Researcher: The target is isoleucyl-tRNA synthetase from Gammaproteobacteria, possibly just one domain: MNDDFWDELLKVRGEVNKVIEQARADKKVGGSLEAAVTLYADADLAAKLNALGDELRFVLLTSGANVADYASASADAQQSELLKGLKVALE

The starting binder is a nanobody: QVQLQESGGGLVQPGGSLRLSCAASGSISIFDIIGWYRQAPGKQRELVAAIQSDGELEYADSVKGRFTISRDNAKNTVYLQMNSLKPEDTAVYYCTALRFEGLRFYWGQGTQVTVSS

Computed backbone of the complex, before any changes:
């Protein structure tokens, strides 16, 4: 049941880590729990991420994790090359 | 099926210290992430500290420098040392673990920490 989703979720975590690592390099954060993220996801991915509720940020190790519609992404959101229906922004 | 049980909570004055323990009924080496959440009345749960399987530590800004997470694999126990406690640290503290394979989350029952004069 969840085998495909936890693989997909690890890809999401990897994309979030890329954004946080850049912010660490830019001295904007010291660690991932200092950062909150917004995940702009297509409908299918968003539904699966939303089902995790409060536990999503434990997977990502962020202070918060918000899920929003892919089409609503802000200009500074970073497009995932691995997951076409995902953009990630630091809050 | 591994179970988590917290202990060590209690009433402490501001500036004091407590050490929370999270005892697992099985090996903690199976967890990819182990951490501590807290929840104060009427507030959202907050992830305050975590330790990853590779030993990497993460802390929320609100507790950095005051709290230390550690583990003892031989005892299958994770600790949260809480120093310089403040009234805003008052909450129920939950031990939480995640195993990526199968996306398995584990939660303890919680232990109350109250910081008050």
């Amino acid at each position: 049941m969840n085998d495909d989703f936890w693989d997909e979720l690890l890809k999401v975590r990897g994309e979030v880590n890329k954004v946080i690592e850049q912010a660490r390099a830019d001295k904007k954060v010291g660690g991932s729990l200092e950062a909150a993220v917004t995940l702009y996801a297509d409908a299918d991915l968003a539904a699966k991420l939303n089902a995790l509720g409060d536990e999503l940020r434990f997977v990502l190790l962020t202070s918060g994790a918000n899920v929003a519609d892919y089409a609503s992404a802000s200009a500074d959101a970073q497009q995932s090359e691995l997951l076409k229906g995902l953009k990630v922004a630091l809050e | 099926q591994v179970q988590l049980q917290e202990s060590g909570g209690g009433l402490v004055q501001p500036g004091g210290s407590l050490r929370l323990s999270c005892a697992a009924s099985g090996s903690i080496s199976i967890f990819d992430i182990i951490g501590w959440y807290r929840q104060a009345p009427g507030k959202q749960r907050e992830l305050v500290a975590a330790i990853q399987s590779d030993g990497e530590l993460e802390y929320a800004d609100s507790v950095k420098g005051r709290f230390t997470i550690s583990r003892d694999n031989a005892k299958n126990t994770v600790y949260l040392q809480m120093n310089s406690l403040k009234p805003e640290d008052t909450a129920v503290y939950y031990c939480t673990a995640l195993r990526f394979e199968g996306l398995r989350f584990y939660w303890g029952q919680g232990t109350q920490v109250t910081v008050s004069s």

Where does it sit?

Modeller: On a mostly helical surface. Target F58, V59 and L61 form a hydrophobic patch, with W6 and L9 on another helix and polar R13, R24, S32 and E55 around the site. Numbering is sequential along each chain, not an antibody scheme. All structures and effects here are predictions and may not reflect real binding.

Researcher: What's the likely effect of F100S with F105N, in CDR3?

Modeller: Likely a loss in binding. Serine keeps F100's contact with target W6 but loses L10 and R13. Asparagine hydrogen-bonds to target E55 but gives up L52 and V59. Small polar groups probably cover this surface less well than rings, though either change could be responsible.

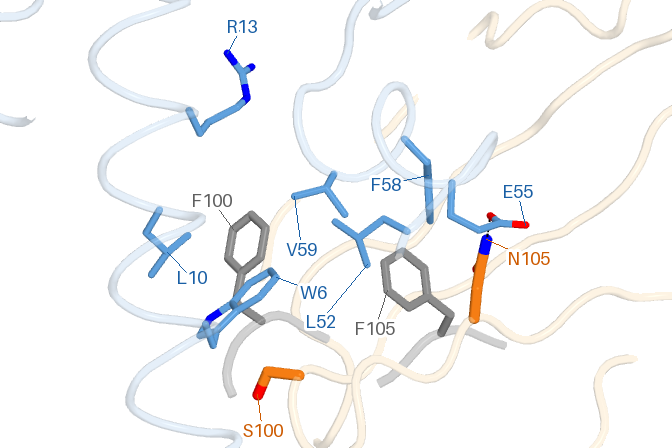
F100S and F105N near target W6, R13, E55 and F58, with old side chains gray, new ones orange and target residues blue. Throughout, dashed lines are the polar contacts of just the one model drawn; the discussion ignores those that don't recur across predictions.

Researcher: How does Q52Y, in CDR2, compare with the reference?

Modeller: It probably underperforms by a wide margin. Glutamine hydrogen-bonds to target R13 and lies against L61. With tyrosine, the complex cannot be placed reliably; a bulky ring may not fit there.

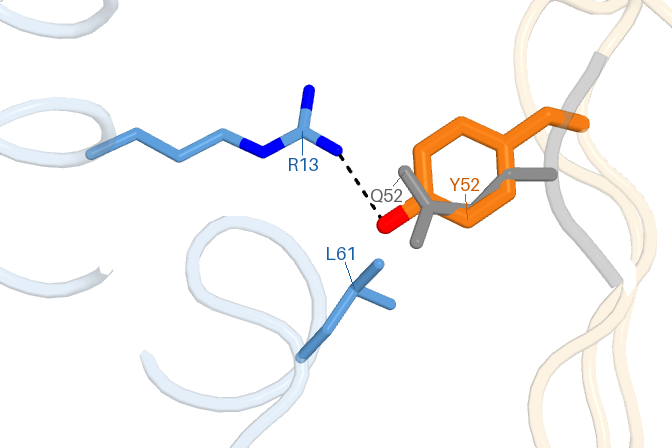
Q52Y beside target R13 and L61.

Researcher: What are L98I and F105Y likely to do to binding?

Modeller: Likely diminish it. Isoleucine keeps target F58 but loses V59. Of phenylalanine's partners, target L52, E55, F58 and V59, tyrosine retains only E55. Its hydroxyl may suit that largely nonpolar spot poorly, but the changes aren't separated.

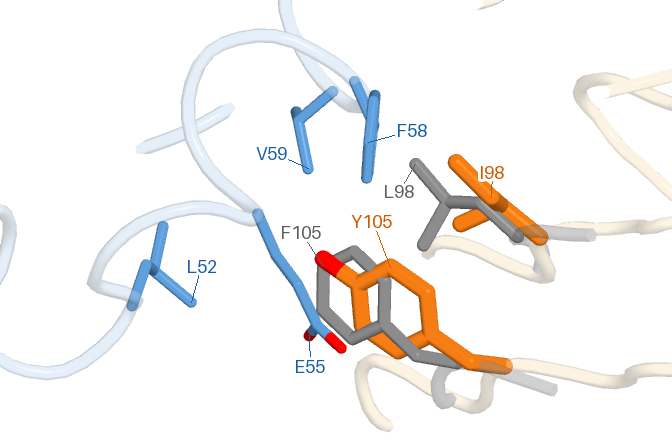
L98I and F105Y near target L52, E55, F58 and V59.

Researcher: What's the likely effect of I34E in CDR1, with A97S and L98V?

Modeller: Likely a gain, making this candidate the reference. Binder E34 and S97 only graze target F58. V98 keeps F58 and loses V59, which binder I33 picks up. These small shifts don't clearly explain the gain or single out one change.

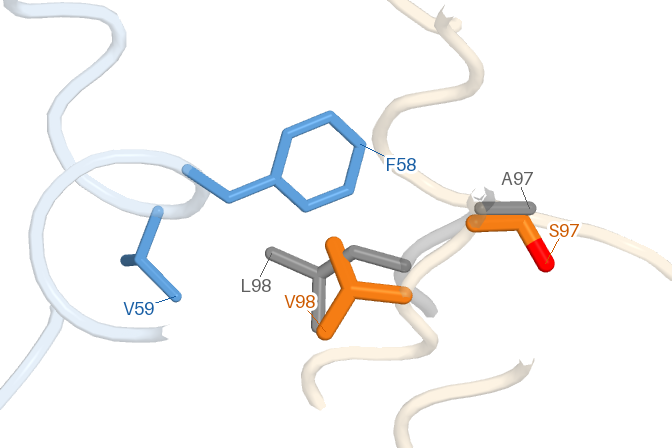
A97S and L98V near target F58 and V59.

Researcher: How do E58I in CDR2 and F105L compare with that reference?

Modeller: They probably underperform badly. Binder E58 makes a salt bridge with target R24 and a hydrogen bond to S32. Isoleucine can make neither and just rests against target L33 and L61. L105 keeps target E55 and V59 but loses L52 and F58. Both losses could contribute.

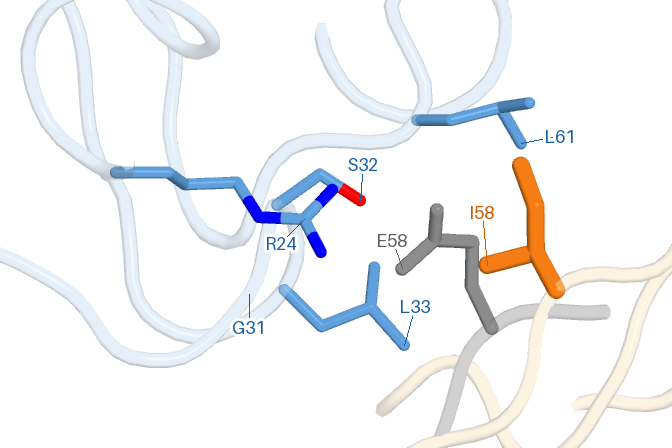
E58I near target R24, S32, L33 and L61.

Researcher: What are I33F, E58Y and T96I likely to do?

Modeller: Likely diminish binding sharply. No dependable arrangement emerges. In the reference, binder I33 covers target F58, V59 and L61, T96 meets F58, and binder E58 holds R24 and S32. Crowding or the missing charge could be the cause.

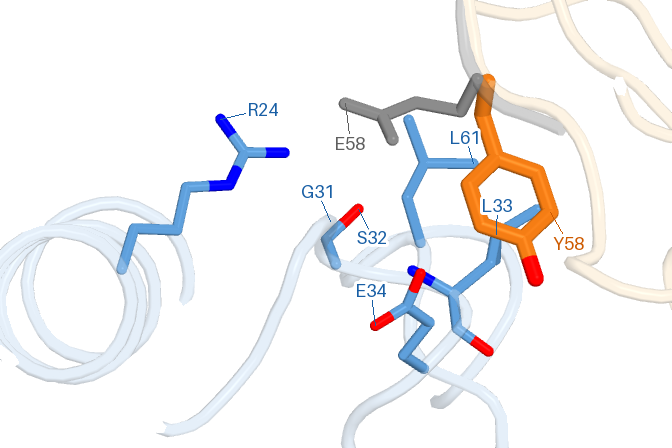
E58Y laid onto the earlier design's pose, near target R24, S32 and L33.

Researcher: What's the likely effect of A50Y in CDR2, with L103G and F105N?

Modeller: Likely a large loss, with the binder's placement uncertain. Glycine removes the side chain lying on target F5, W6 and L9, and asparagine replaces the ring beside F58 and V59. Tyrosine adds bulk where alanine just brushes target L61. Any of these might unsettle the complex.

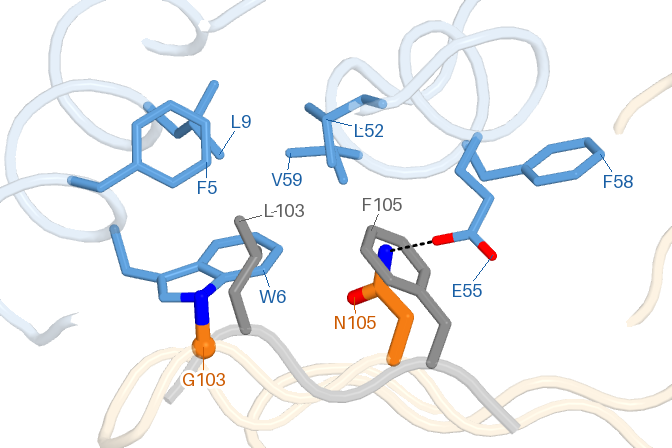
L103G and F105N near target F5, L9, F58 and V59.

Researcher: How does T96F, in CDR3, compare with the reference?

Modeller: It probably outperforms it, and is carried forward. Both residues touch target F58, but a ring offers more nonpolar surface, which plausibly explains the gain. The neighbours rearrange: binder I33, V98 and F105 lose contact with F58, while R45 gains it and A50 settles against target L61.

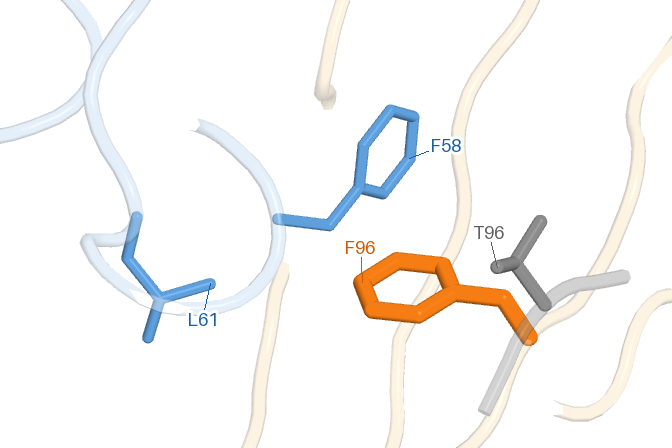
T96F near target F58 and L61.

Researcher: What are Q52N and E56R, both in CDR2, likely to do?

Modeller: Likely enhance binding, so both join the reference. Asparagine preserves the hydrogen bond to target R13 and the L61 contact, and binder S53 now bonds to R13 too. E56 has no consistent partner in the outgoing reference, whereas arginine forms a salt bridge with target E21 and lies along R24 despite their like charges. The new polar links may help, but credit belongs to the pair.

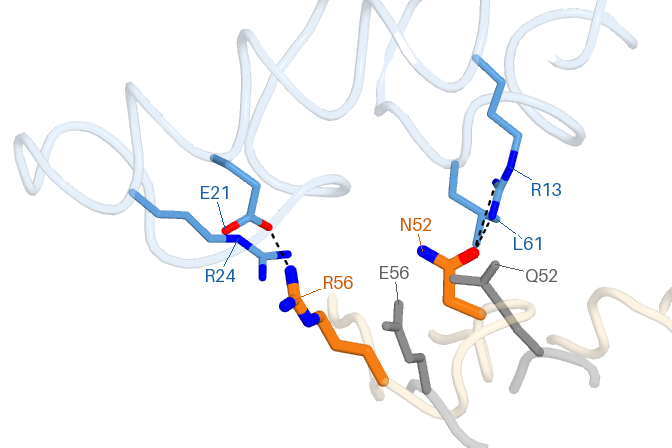
Q52N and E56R near target R13, E21, R24 and L61.

Researcher: What's the likely effect of G102M, in CDR3?

Modeller: Likely no real change, so glycine stays. It skims target W6, and methionine merely skims D3 and W6, apparently burying little extra surface.

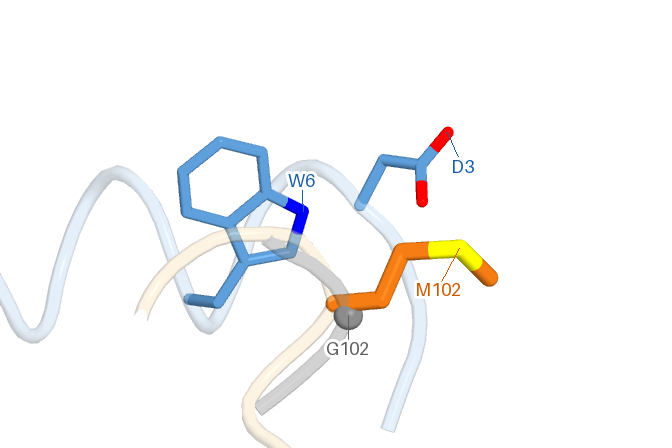
G102M near target D3 and W6.

Researcher: How does E101R together with G102M compare?

Modeller: It probably matches the reference, which stands. Arginine lies against target W6, which glutamate only brushes, while methionine remains peripheral. The closer contact brings no evident benefit.

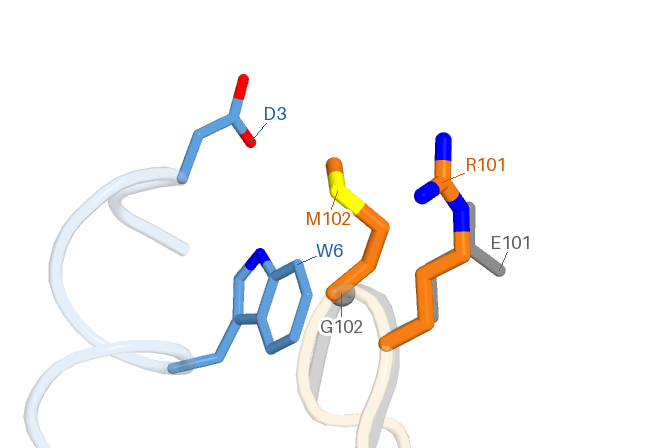
E101R and G102M near target D3 and W6.

Researcher: What are A50R and F105L likely to do?

Modeller: Likely diminish binding greatly, and no trustworthy complex results. Arginine puts a long, charged chain where alanine meets hydrophobic target L61, and leucine replaces the ring against target E55 and V59. Position 50 may have little room, but that is only an inference.

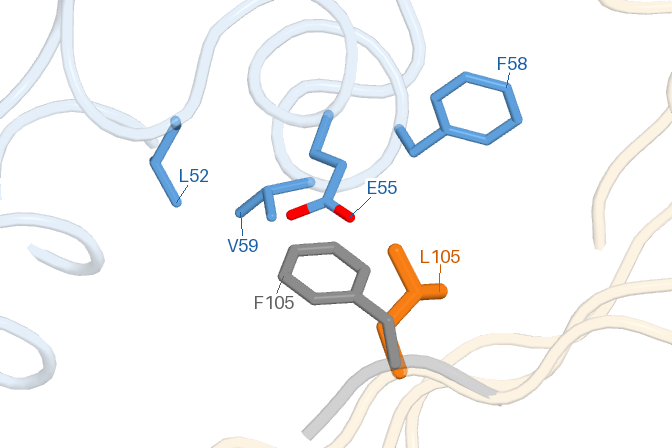
F105L laid onto the earlier design's pose, near target E55, F58 and V59.

Researcher: What's the likely effect of E101R alone?

Modeller: Likely no real change, and it isn't kept. Arginine again makes fuller contact with target W6, while binder L103 loses target L52. This position seems indifferent to the charge reversal.

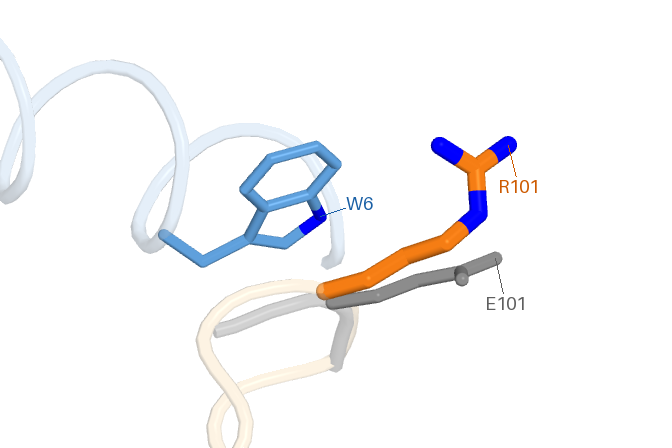
E101R beside target W6.

Researcher: How do E58D, F96T and E101R compare with the reference?

Modeller: They probably fall far below it. Aspartate keeps the charge and the contact with target L33 but, being shorter, loses the bonds to R24 and S32. Threonine still touches target F58, yet undoes an earlier predicted gain. R101 meets target W6 and looks neutral alone, so suspicion falls on the other two.

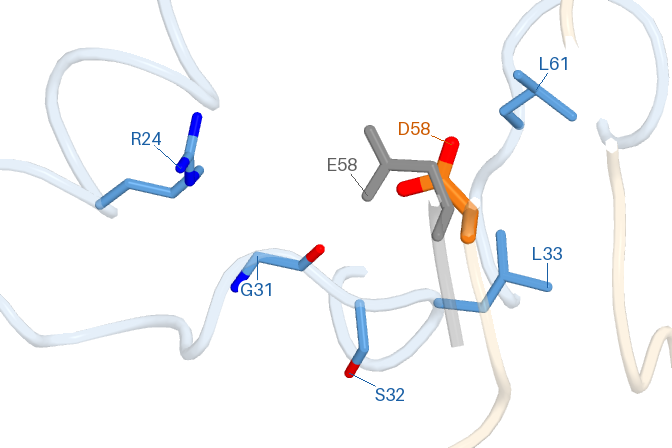
E58D near target R24, S32 and L33.

Researcher: What are R56S, F96T and V98L likely to do?

Modeller: Likely diminish binding substantially. Serine loses arginine's contacts with target E21 and R24, and threonine again replaces the ring on F58. Leucine meets target F58 and V59 more fully than valine, but that doesn't appear to compensate.

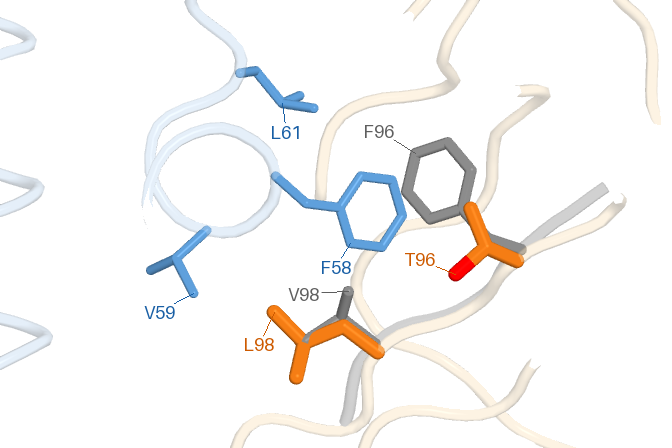
F96T and V98L near target F58, V59 and L61.

Researcher: What's the likely effect of I33V with E58D?

Modeller: Likely a large loss. Valine keeps target L61 but loses V59. Aspartate retains a hydrogen bond to target S32, though not those to its backbone or R24. Binder R56 also loses target E21, and S53 loses R13. The shorter side chains may disturb CDR2's wider polar network.

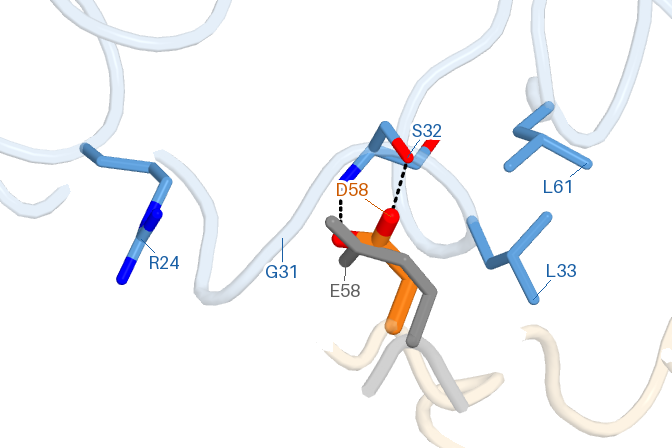
E58D near target R24, S32 and L33.

Researcher: How do E101I, G102V and F105A compare?

Modeller: They probably underperform severely, and the binding geometry is unresolved. E101 and G102 only graze target W6, whereas alanine strips away the ring against E55 and V59. That loss is a plausible cause, though branched residues could also distort the loop.

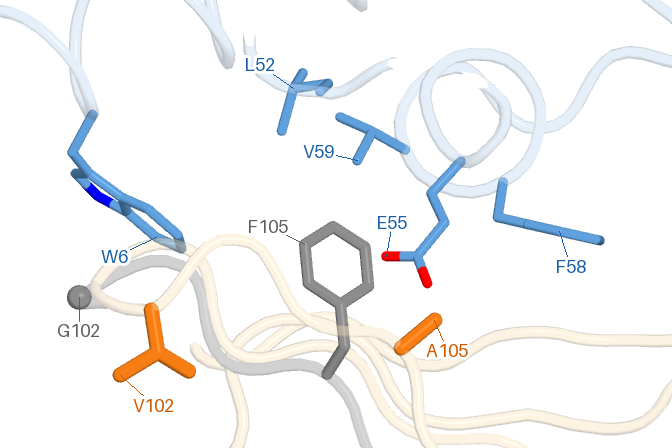
G102V and F105A near target W6, E55 and V59.

Researcher: Which design comes out best overall?

Modeller: The one carrying I34E, Q52N, E56R, T96F, A97S and L98V, predicted to bind far better than the start, with a confidently modelled interface: QVQLQESGGGLVQPGGSLRLSCAASGSISIFDIEGWYRQAPGKQRELVAAINSDGRLEYADSVKGRFTISRDNAKNTVYLQMNSLKPEDTAVYYCFSVRFEGLRFYWGQGTQVTVSS

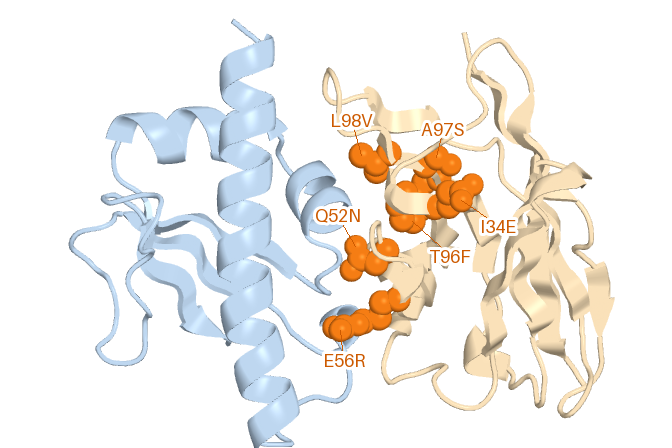
The final complex, with the target pale blue, the binder pale orange and side chains that differ from the start as orange spheres.

Researcher: So what does this target want from a binder?

Modeller: The predictions favor a hydrophobic core with a polar rim. Target F58 is central, surrounded by binder Y37, R45, L47, W107 and phenylalanine at 96, the only gain traced to a single change. Binder I33 covers target V59 and L61, while F100 and L103 cover the helix bearing L9 and L10. Phenylalanine also looks preferable at 105: every candidate replacing it fares worse, although always alongside other changes.

At the rim, reach seems to matter as well as charge. The predictions favor binder glutamate at 58 for target R24 and S32, and asparagine at 52 paired with arginine at 56 for target R13 and E21. Framework R45 and K64 add salt bridges to target D54 and E34.

They argue against tyrosine at binder position 52 and, less directly, against bulk at 50, shortening or neutralizing E58, and shrinking CDR3's hydrophobic side chains at 96, 100, 103 and 105. Arginine at 101 and methionine at 102 offer no predicted benefit.